Engineer: The target is uracil-DNA glycosylase from Sphingomonas: MGAEPDNSWHRSLASALEWWDSAGVDVLVEDEVRDWFAKPAPHRTAPQPEPAVAAPLPAAFPQTFQEFVAWRTGDAAPEAGWHRPFVAPAIVPDAVWTILIDMPEPEDSDTLWGGPAGALLDRMLAAVGLSRDSVQLVPLCFARPLTGQMPTNAASTLVELASQFLSFVRPKKLLLLGHAATRAVLGAEAWPPELRLHDVNRYEANTQVVATYHPRSLIERPAAKSETWKHLLLLSRGPSL

The starting minibinder is: SIEEIYERFLRELMEKDPDSPEVKEIIEEVYEEYEEALENGEATEEEYEEYMQKLINILEFYETDPEEEEQ

Predicted structure:
Amino acid sequence: MGAEPDNSWHRSLASALEWWDSAGVDVLVEDEVRDWFAKPAPHRTAPQPEPAVAAPLPAAFPQTFQEFVAWRTGDAAPEAGWHRPFVAPAIVPDAVWTILIDMPEPEDSDTLWGGPAGALLDRMLAAVGLSRDSVQLVPLCFARPLTGQMPTNAASTLVELASQFLSFVRPKKLLLLGHAATRAVLGAEAWPPELRLHDVNRYEANTQVVATYHPRSLIERPAAKSETWKHLLLLSRGPSL
Amino acid sequence: SIEEIYERFLRELMEKDPDSPEVKEIIEEVYEEYEEALENGEATEEEYEEYMQKLINILEFYETDPEEEEQ
Repeated sequence: MGAEPDNSWHRSLASALEWWDSAGVDVLVEDEVRDWFAKPAPHRTAPQPEPAVAAPLPAAFPQTFQEFVAWRTGDAAPEAGWHRPFVAPAIVPDAVWTILIDMPEPEDSDTLWGGPAGALLDRMLAAVGLSRDSVQLVPLCFARPLTGQMPTNAASTLVELASQFLSFVRPKKLLLLGHAATRAVLGAEAWPPELRLHDVNRYEANTQVVATYHPRSLIERPAAKSETWKHLLLLSRGPSL
Repeated sequence: SIEEIYERFLRELMEKDPDSPEVKEIIEEVYEEYEEALENGEATEEEYEEYMQKLINILEFYETDPEEEEQ
């Protein structure tokens, strides 16, 4: 193993940048996005994870937060067909902040974001006087897809399920980490993040929302930490700061 | 008061150029003001420790994290 900038960091950075660039799909994106939805399965083979069609909006939707989370890790969840381990968030009653994230990190086992991205998140929280004990993590995917990328054929269902999760939490303050989380709540036009406090009223509460970079991106580009600090401070203190 | 120093620091930080490396310099200045407040009796030891920890937490966010060095 050479120094970390030898090849592991360069490959990790290249992979992260490629993921973010491919989320835009510049080669096809503007004119071909319509084709994605118009032909939801051009090959229509079911090797791709698909939403559990029987899951959307049952008449007896789980009435408690804990039942919802248990359902989200069960056989009817969209991620069940991925054959990957579920990593559920801890439930944090009376969380001060809610944090929407994309998926478990590759290093996770029994703790969501227990590895390097999570360690940086912990330092971000400490910088604004918070800890994991006072925040509710909300993942879009409860299992990490094999590709490491948000699956396009399940994205709308996962976003709807995340919206239900958020409606149970009733967040006053919501932090969005990374492109996928930002798109899920604010739309694609809100990326890259700006120093901006958004007000949304979609989750059974008046919610203040700020988007910022994913901790994996900050690990690879520490210069962006100054932007993220301002995003965190804005959510913490509001516009009068 | 030590709280007023912290609040002024937060406002100054928001007003700085987002690419500025001056954040550590601002933190150092606030650290010196906290030391003076404690020495002059303008802050209790408990207030000093609380706000010093807030300052340290911000500095640790800007530092290269140990995960990048250990992985």

Analyst: Every structure and binding outcome here is a prediction, with no measurement behind it.

Engineer: Binder Glu50, in helix 3, has no steady target contact. Does glutamate 50 to arginine give better affinity?

Analyst: No, predicted affinity is about equal, so the starting design stays. Arginine finds no lasting partner either, which probably makes the charge reversal harmless.

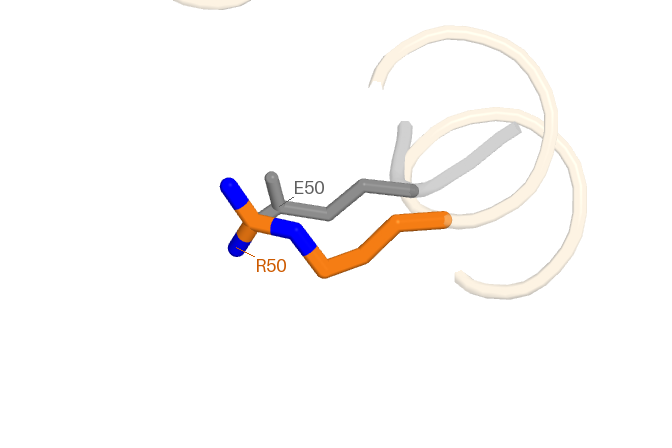
Glutamate 50 to arginine, with the old side chain gray and the new orange; target residues, blue when shown, are too distant here. In every panel, a dashed line is a polar contact in that particular model; the description keeps to bonds found in a majority of the models.

Engineer: Binder Pro18, in a loop, rests against target Lys230. Is binding tighter, looser or the same with proline 18 to valine?

Analyst: Far looser, by prediction, so proline stays. The variant has no reliable pose to explain why, though proline's rigid ring may steady this design's loop.

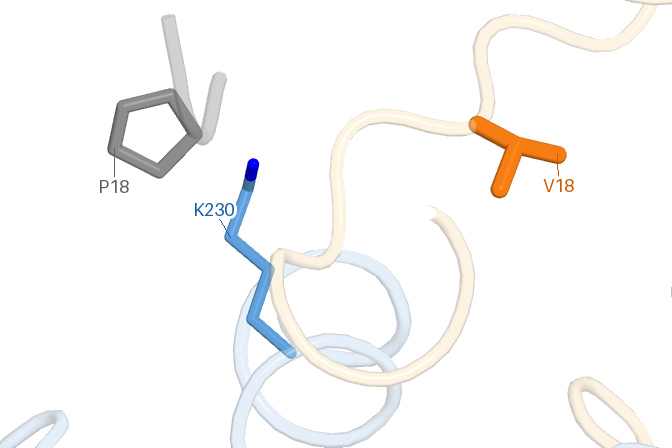
Proline 18 to valine, overlaid on the earlier pose beside target Lys230.

Engineer: In binder helix 3, Glu60 makes a backbone hydrogen bond to target Arg123, and Tyr62 touches target Ser226 and Trp229. Is binding preserved, improved or reduced by glutamate 60 to lysine with tyrosine 62 to phenylalanine?

Analyst: Improved in the prediction, making this the running best. Lys60 keeps the bond, while Phe62 adds target Trp19, Trp20 and Lys225. Binder Leu59 also reaches Trp20, though binder Phe61 leaves Arg123. Losing the hydroxyl may suit these aromatic surroundings, but neither mutation can take sole credit.

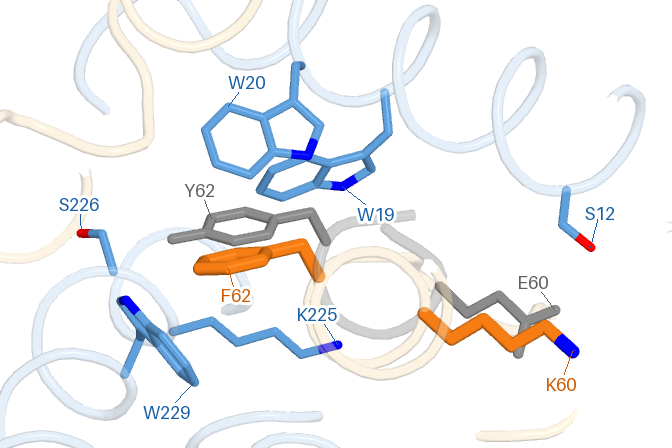
Glutamate 60 to lysine and tyrosine 62 to phenylalanine, with target Trp19, Trp20, Lys225, Ser226 and Trp229.

Engineer: Binder Lys60 now holds that bond to target Arg123. After lysine 60 to methionine, is binding more or less avid?

Analyst: Apparently neither; predicted binding is unchanged, and lysine stays. Methionine keeps the backbone bond, suggesting that a positive charge is unnecessary here.

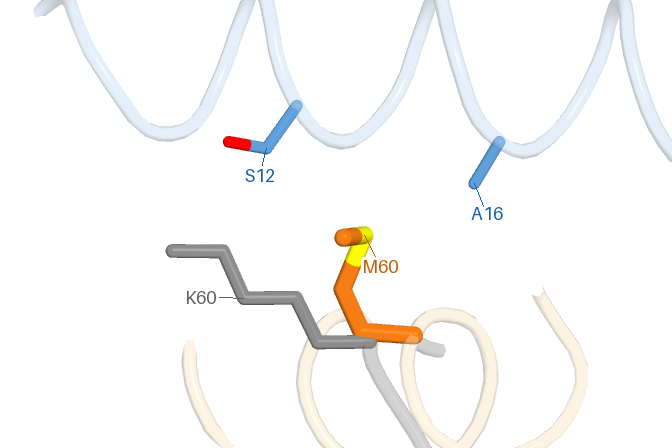
Lysine 60 to methionine, near target Ser12 and Ala16.

Engineer: Binder Phe62 sits among the target's tryptophans. Glu63, in the following loop, touches target Ala16 and makes backbone hydrogen bonds to Arg123 and Lys225. Does phenylalanine 62 to lysine with glutamate 63 to arginine raise affinity?

Analyst: No, predicted affinity is far poorer, and both are dropped. Lys62 only grazes target Lys225, Ser226 and Trp229. Arg63 touches target Trp19 and keeps only the Lys225 bond. Lost aromatic packing and added positive charge near basic target residues could both contribute.

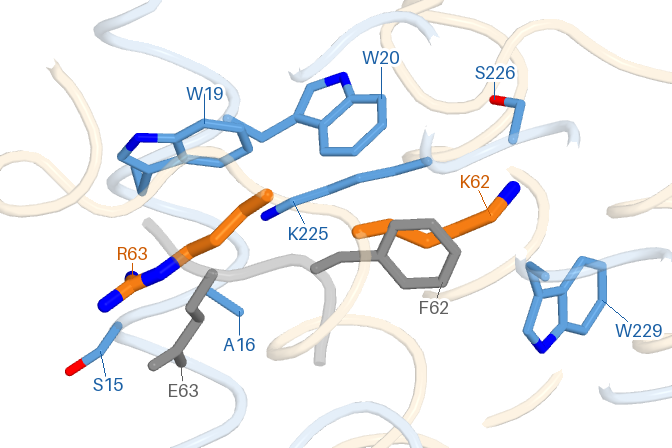
Phenylalanine 62 to lysine and glutamate 63 to arginine, with target Trp19, Trp20, Lys225 and Trp229.

Engineer: Binder Lys24, in helix 2, touches target Asp21. What is the verdict on lysine 24 to histidine?

Analyst: The same computed binding, so lysine stays. Histidine makes no steady contact, implying that this one contributes little.

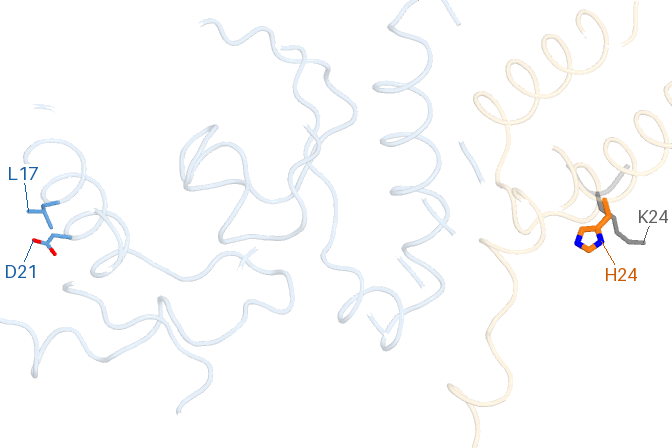
Lysine 24 to histidine, near target Leu17 and Asp21.

Engineer: Next door, binder Val23 lies against target Trp20. How does binding fare following valine 23 to aspartate?

Analyst: It is predicted to be preserved, and valine stays. Aspartate still touches Trp20, so this contact seems not to require a hydrophobic side chain.

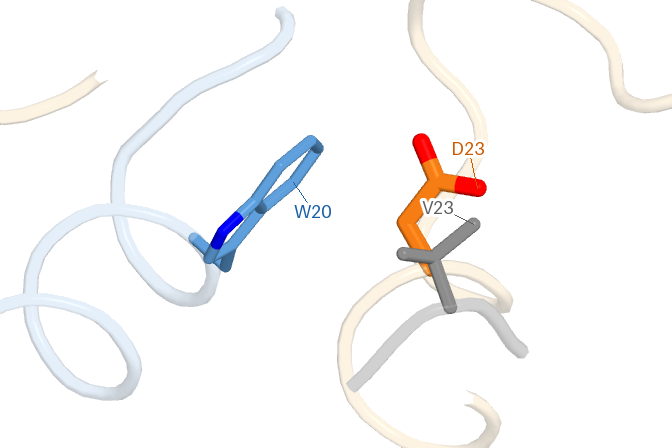
Valine 23 to aspartate, beside target Trp20.

Engineer: Binder Phe62 contacts target Trp19, Trp20, Lys225, Ser226 and Trp229. Is binding more or less avid after phenylalanine 62 to glutamine alone?

Analyst: Less avid, as modelled, so phenylalanine stays. Glutamine hydrogen-bonds to the Ser226 backbone but loses Lys225 and Trp229. A flexible polar amide probably cannot replace the ring's broad packing.

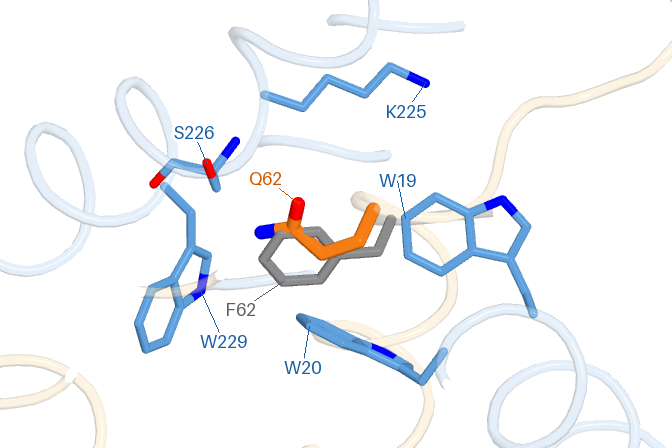
Phenylalanine 62 to glutamine, with target Trp19, Trp20, Lys225, Ser226 and Trp229.

Engineer: In the running best, binder Pro18 touches target Trp20 and Ser226. Does proline 18 to valine give better affinity here?

Analyst: Yes, better predicted affinity, and this becomes the running best. Valine keeps both contacts and adds a backbone hydrogen bond to Trp20. Unlike proline, it has a backbone NH and no constraining ring, which may help the loop settle. The same mutation fares far worse in the starting design, so its value seems to depend on the loop's surroundings.

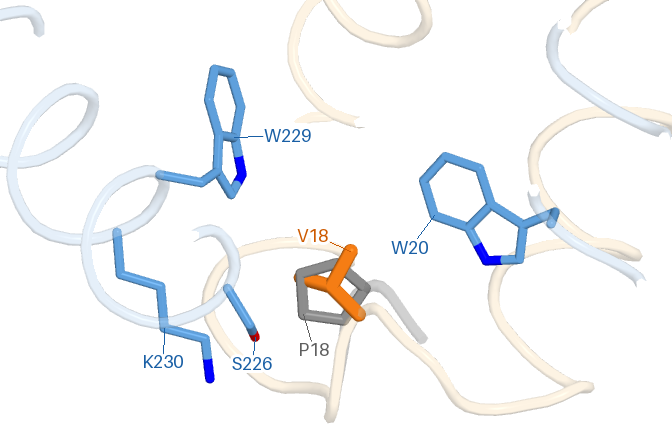
Proline 18 to valine, with target Trp20, Ser226, Trp229 and Lys230.

Engineer: Binder Leu13, in helix 1, touches target Trp229, and binder Met52, in helix 3, touches target Trp9. Tighter, looser or the same for leucine 13 to phenylalanine with methionine 52 to tyrosine?

Analyst: Looser, by prediction, so neither is kept. Neither ring finds steady contact, and the pose shifts. Binder helix 2 gains contacts, but binder Glu7 loses its salt bridge to target Arg237, and binder Leu10 leaves target Trp229 and Leu233. Either bulkier residue might be unseating helix 1.

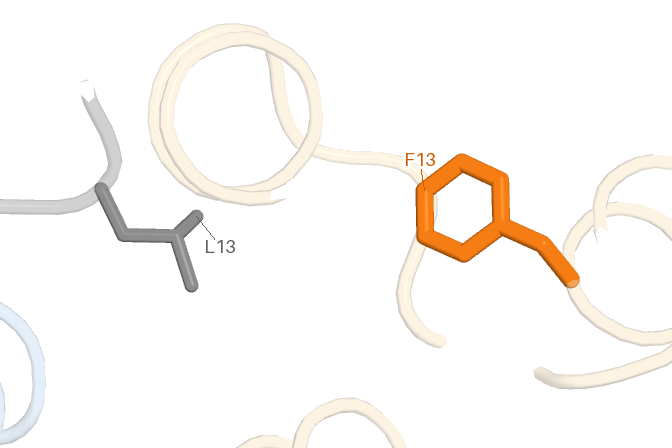
Leucine 13 to phenylalanine, overlaid in the new pose, with no target residue close enough to draw.

Engineer: Binder Leu38, in helix 2, has no lasting target contact. Does leucine 38 to phenylalanine preserve, improve or reduce binding?

Analyst: Predicted binding is preserved, and leucine stays. The ring also lacks a steady partner, which likely explains the indifference.

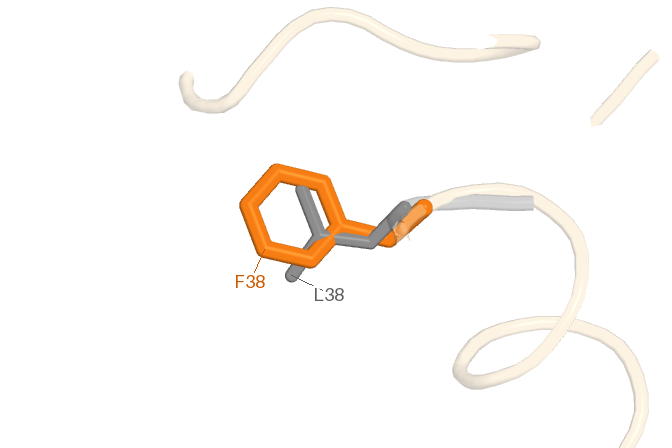
Leucine 38 to phenylalanine, with no target residue close enough to draw.

Engineer: Binder Tyr31, also in helix 2, rests on target Trp9 and Leu13. More or less avid after tyrosine 31 to lysine?

Analyst: More avid, the prediction suggests, giving a new running best. Lysine has no steady contact, and the pose shifts. Binder Asp17 gains a salt bridge to target Lys230, and binder Val18 a backbone hydrogen bond to target Ser226, while binder Val18 and Val23 leave target Trp20. The benefit looks indirect: removing the ring may let the binder seat differently.

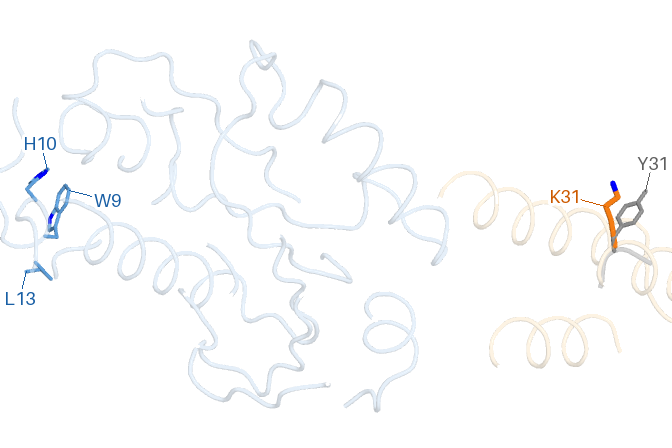
Tyrosine 31 to lysine, near target Trp9, His10 and Leu13.

Engineer: In binder helix 3, Ile58 touches target Ala127 and Trp229, and Phe62 touches target Lys225, Ser226 and Trp229. Does isoleucine 58 to methionine with phenylalanine 62 to glycine improve affinity?

Analyst: No, predicted affinity is far poorer, with no dependable pose, and both are dropped. Glycine removes the ring and may weaken the helix, though methionine could share the blame.

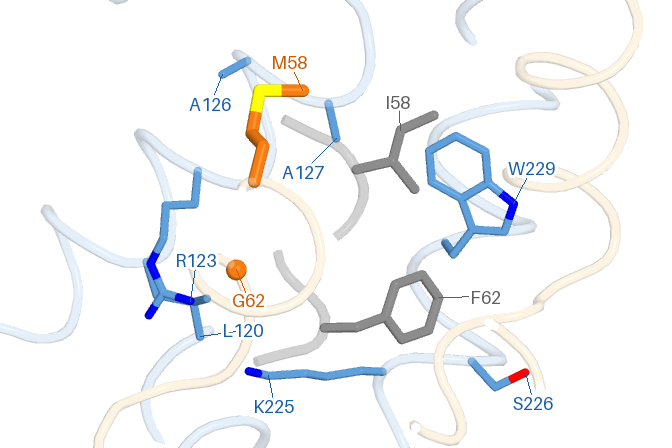
Isoleucine 58 to methionine and phenylalanine 62 to glycine, overlaid on the earlier pose with target Ala127, Lys225, Ser226 and Trp229.

Engineer: Binder Glu63 makes backbone hydrogen bonds to target Arg123 and Lys225. What is the verdict on glutamate 63 to phenylalanine?

Analyst: Looser computed binding, so glutamate stays. The ring reaches target Trp20, but the pose shifts, and both bonds disappear along with binder Asp17's salt bridge. The new packing apparently cannot repay those losses.

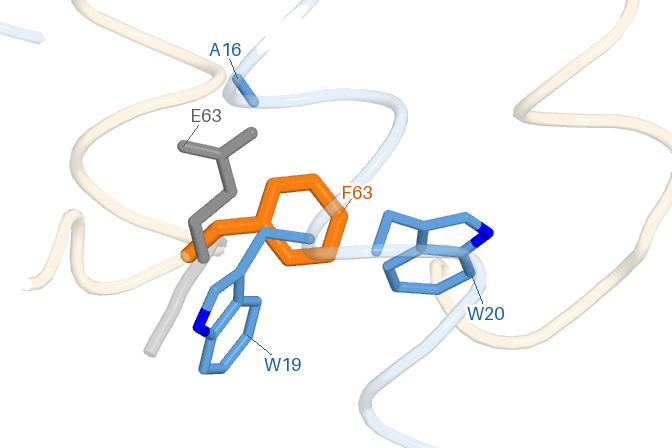
Glutamate 63 to phenylalanine, with target Ala16, Trp19 and Trp20.

Engineer: Binder Glu3, in helix 1, has no steady target partner. Is binding preserved, improved or reduced following glutamate 3 to arginine?

Analyst: Preserved, as modelled, and glutamate stays. Arginine also remains off the interface, where charge probably matters little.

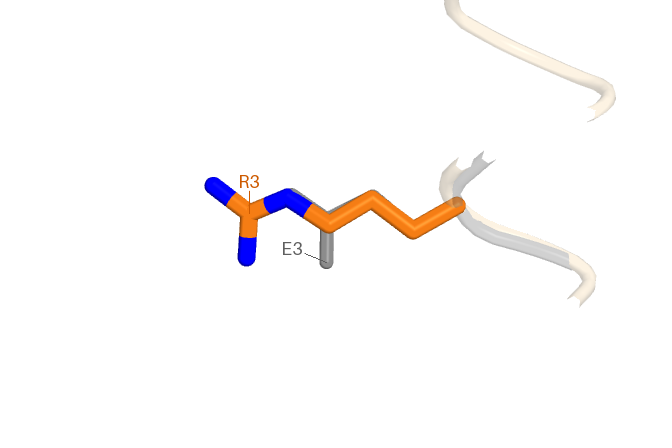
Glutamate 3 to arginine, with no target residue close enough to draw.

Engineer: Which design is best overall?

Analyst: The one carrying Val18, Lys31, Lys60 and Phe62, predicted to bind far better than the start: SIEEIYERFLRELMEKDVDSPEVKEIIEEVKEEYEEALENGEATEEEYEEYMQKLINILKFFETDPEEEEQ

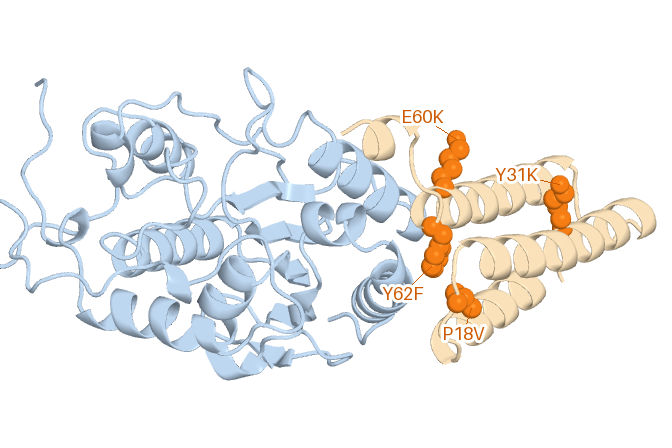
The final complex, with the target pale blue, the binder pale orange and the mutated side chains as orange spheres.

Engineer: What does this target want from a binder?

Analyst: The predictions favor hydrophobic packing around target Trp229, supplied by binder Leu10, Leu13, Ile58, Phe61 and Phe62, with binder Met14 against target Leu233. Phe62 has the clearest support, while the others are never mutated alone.

Around that core, they favor salt bridges from binder Glu7, Asp17 and Glu68 to target Arg237, Lys230 and Arg123 respectively, plus backbone hydrogen bonds at binder positions 16, 18, 60, 61 and 63. Position 60 accepts lysine or methionine, 31 prefers lysine to tyrosine, and valine at 18 helps only with the helix 3 mutations in place.

They disfavor a polar replacement for Phe62, phenylalanine at 63, and aromatic rings at 13 and 52 together. Contacts with target Trp9 and Trp20 appear expendable, and not worth disturbing the core or its polar rim.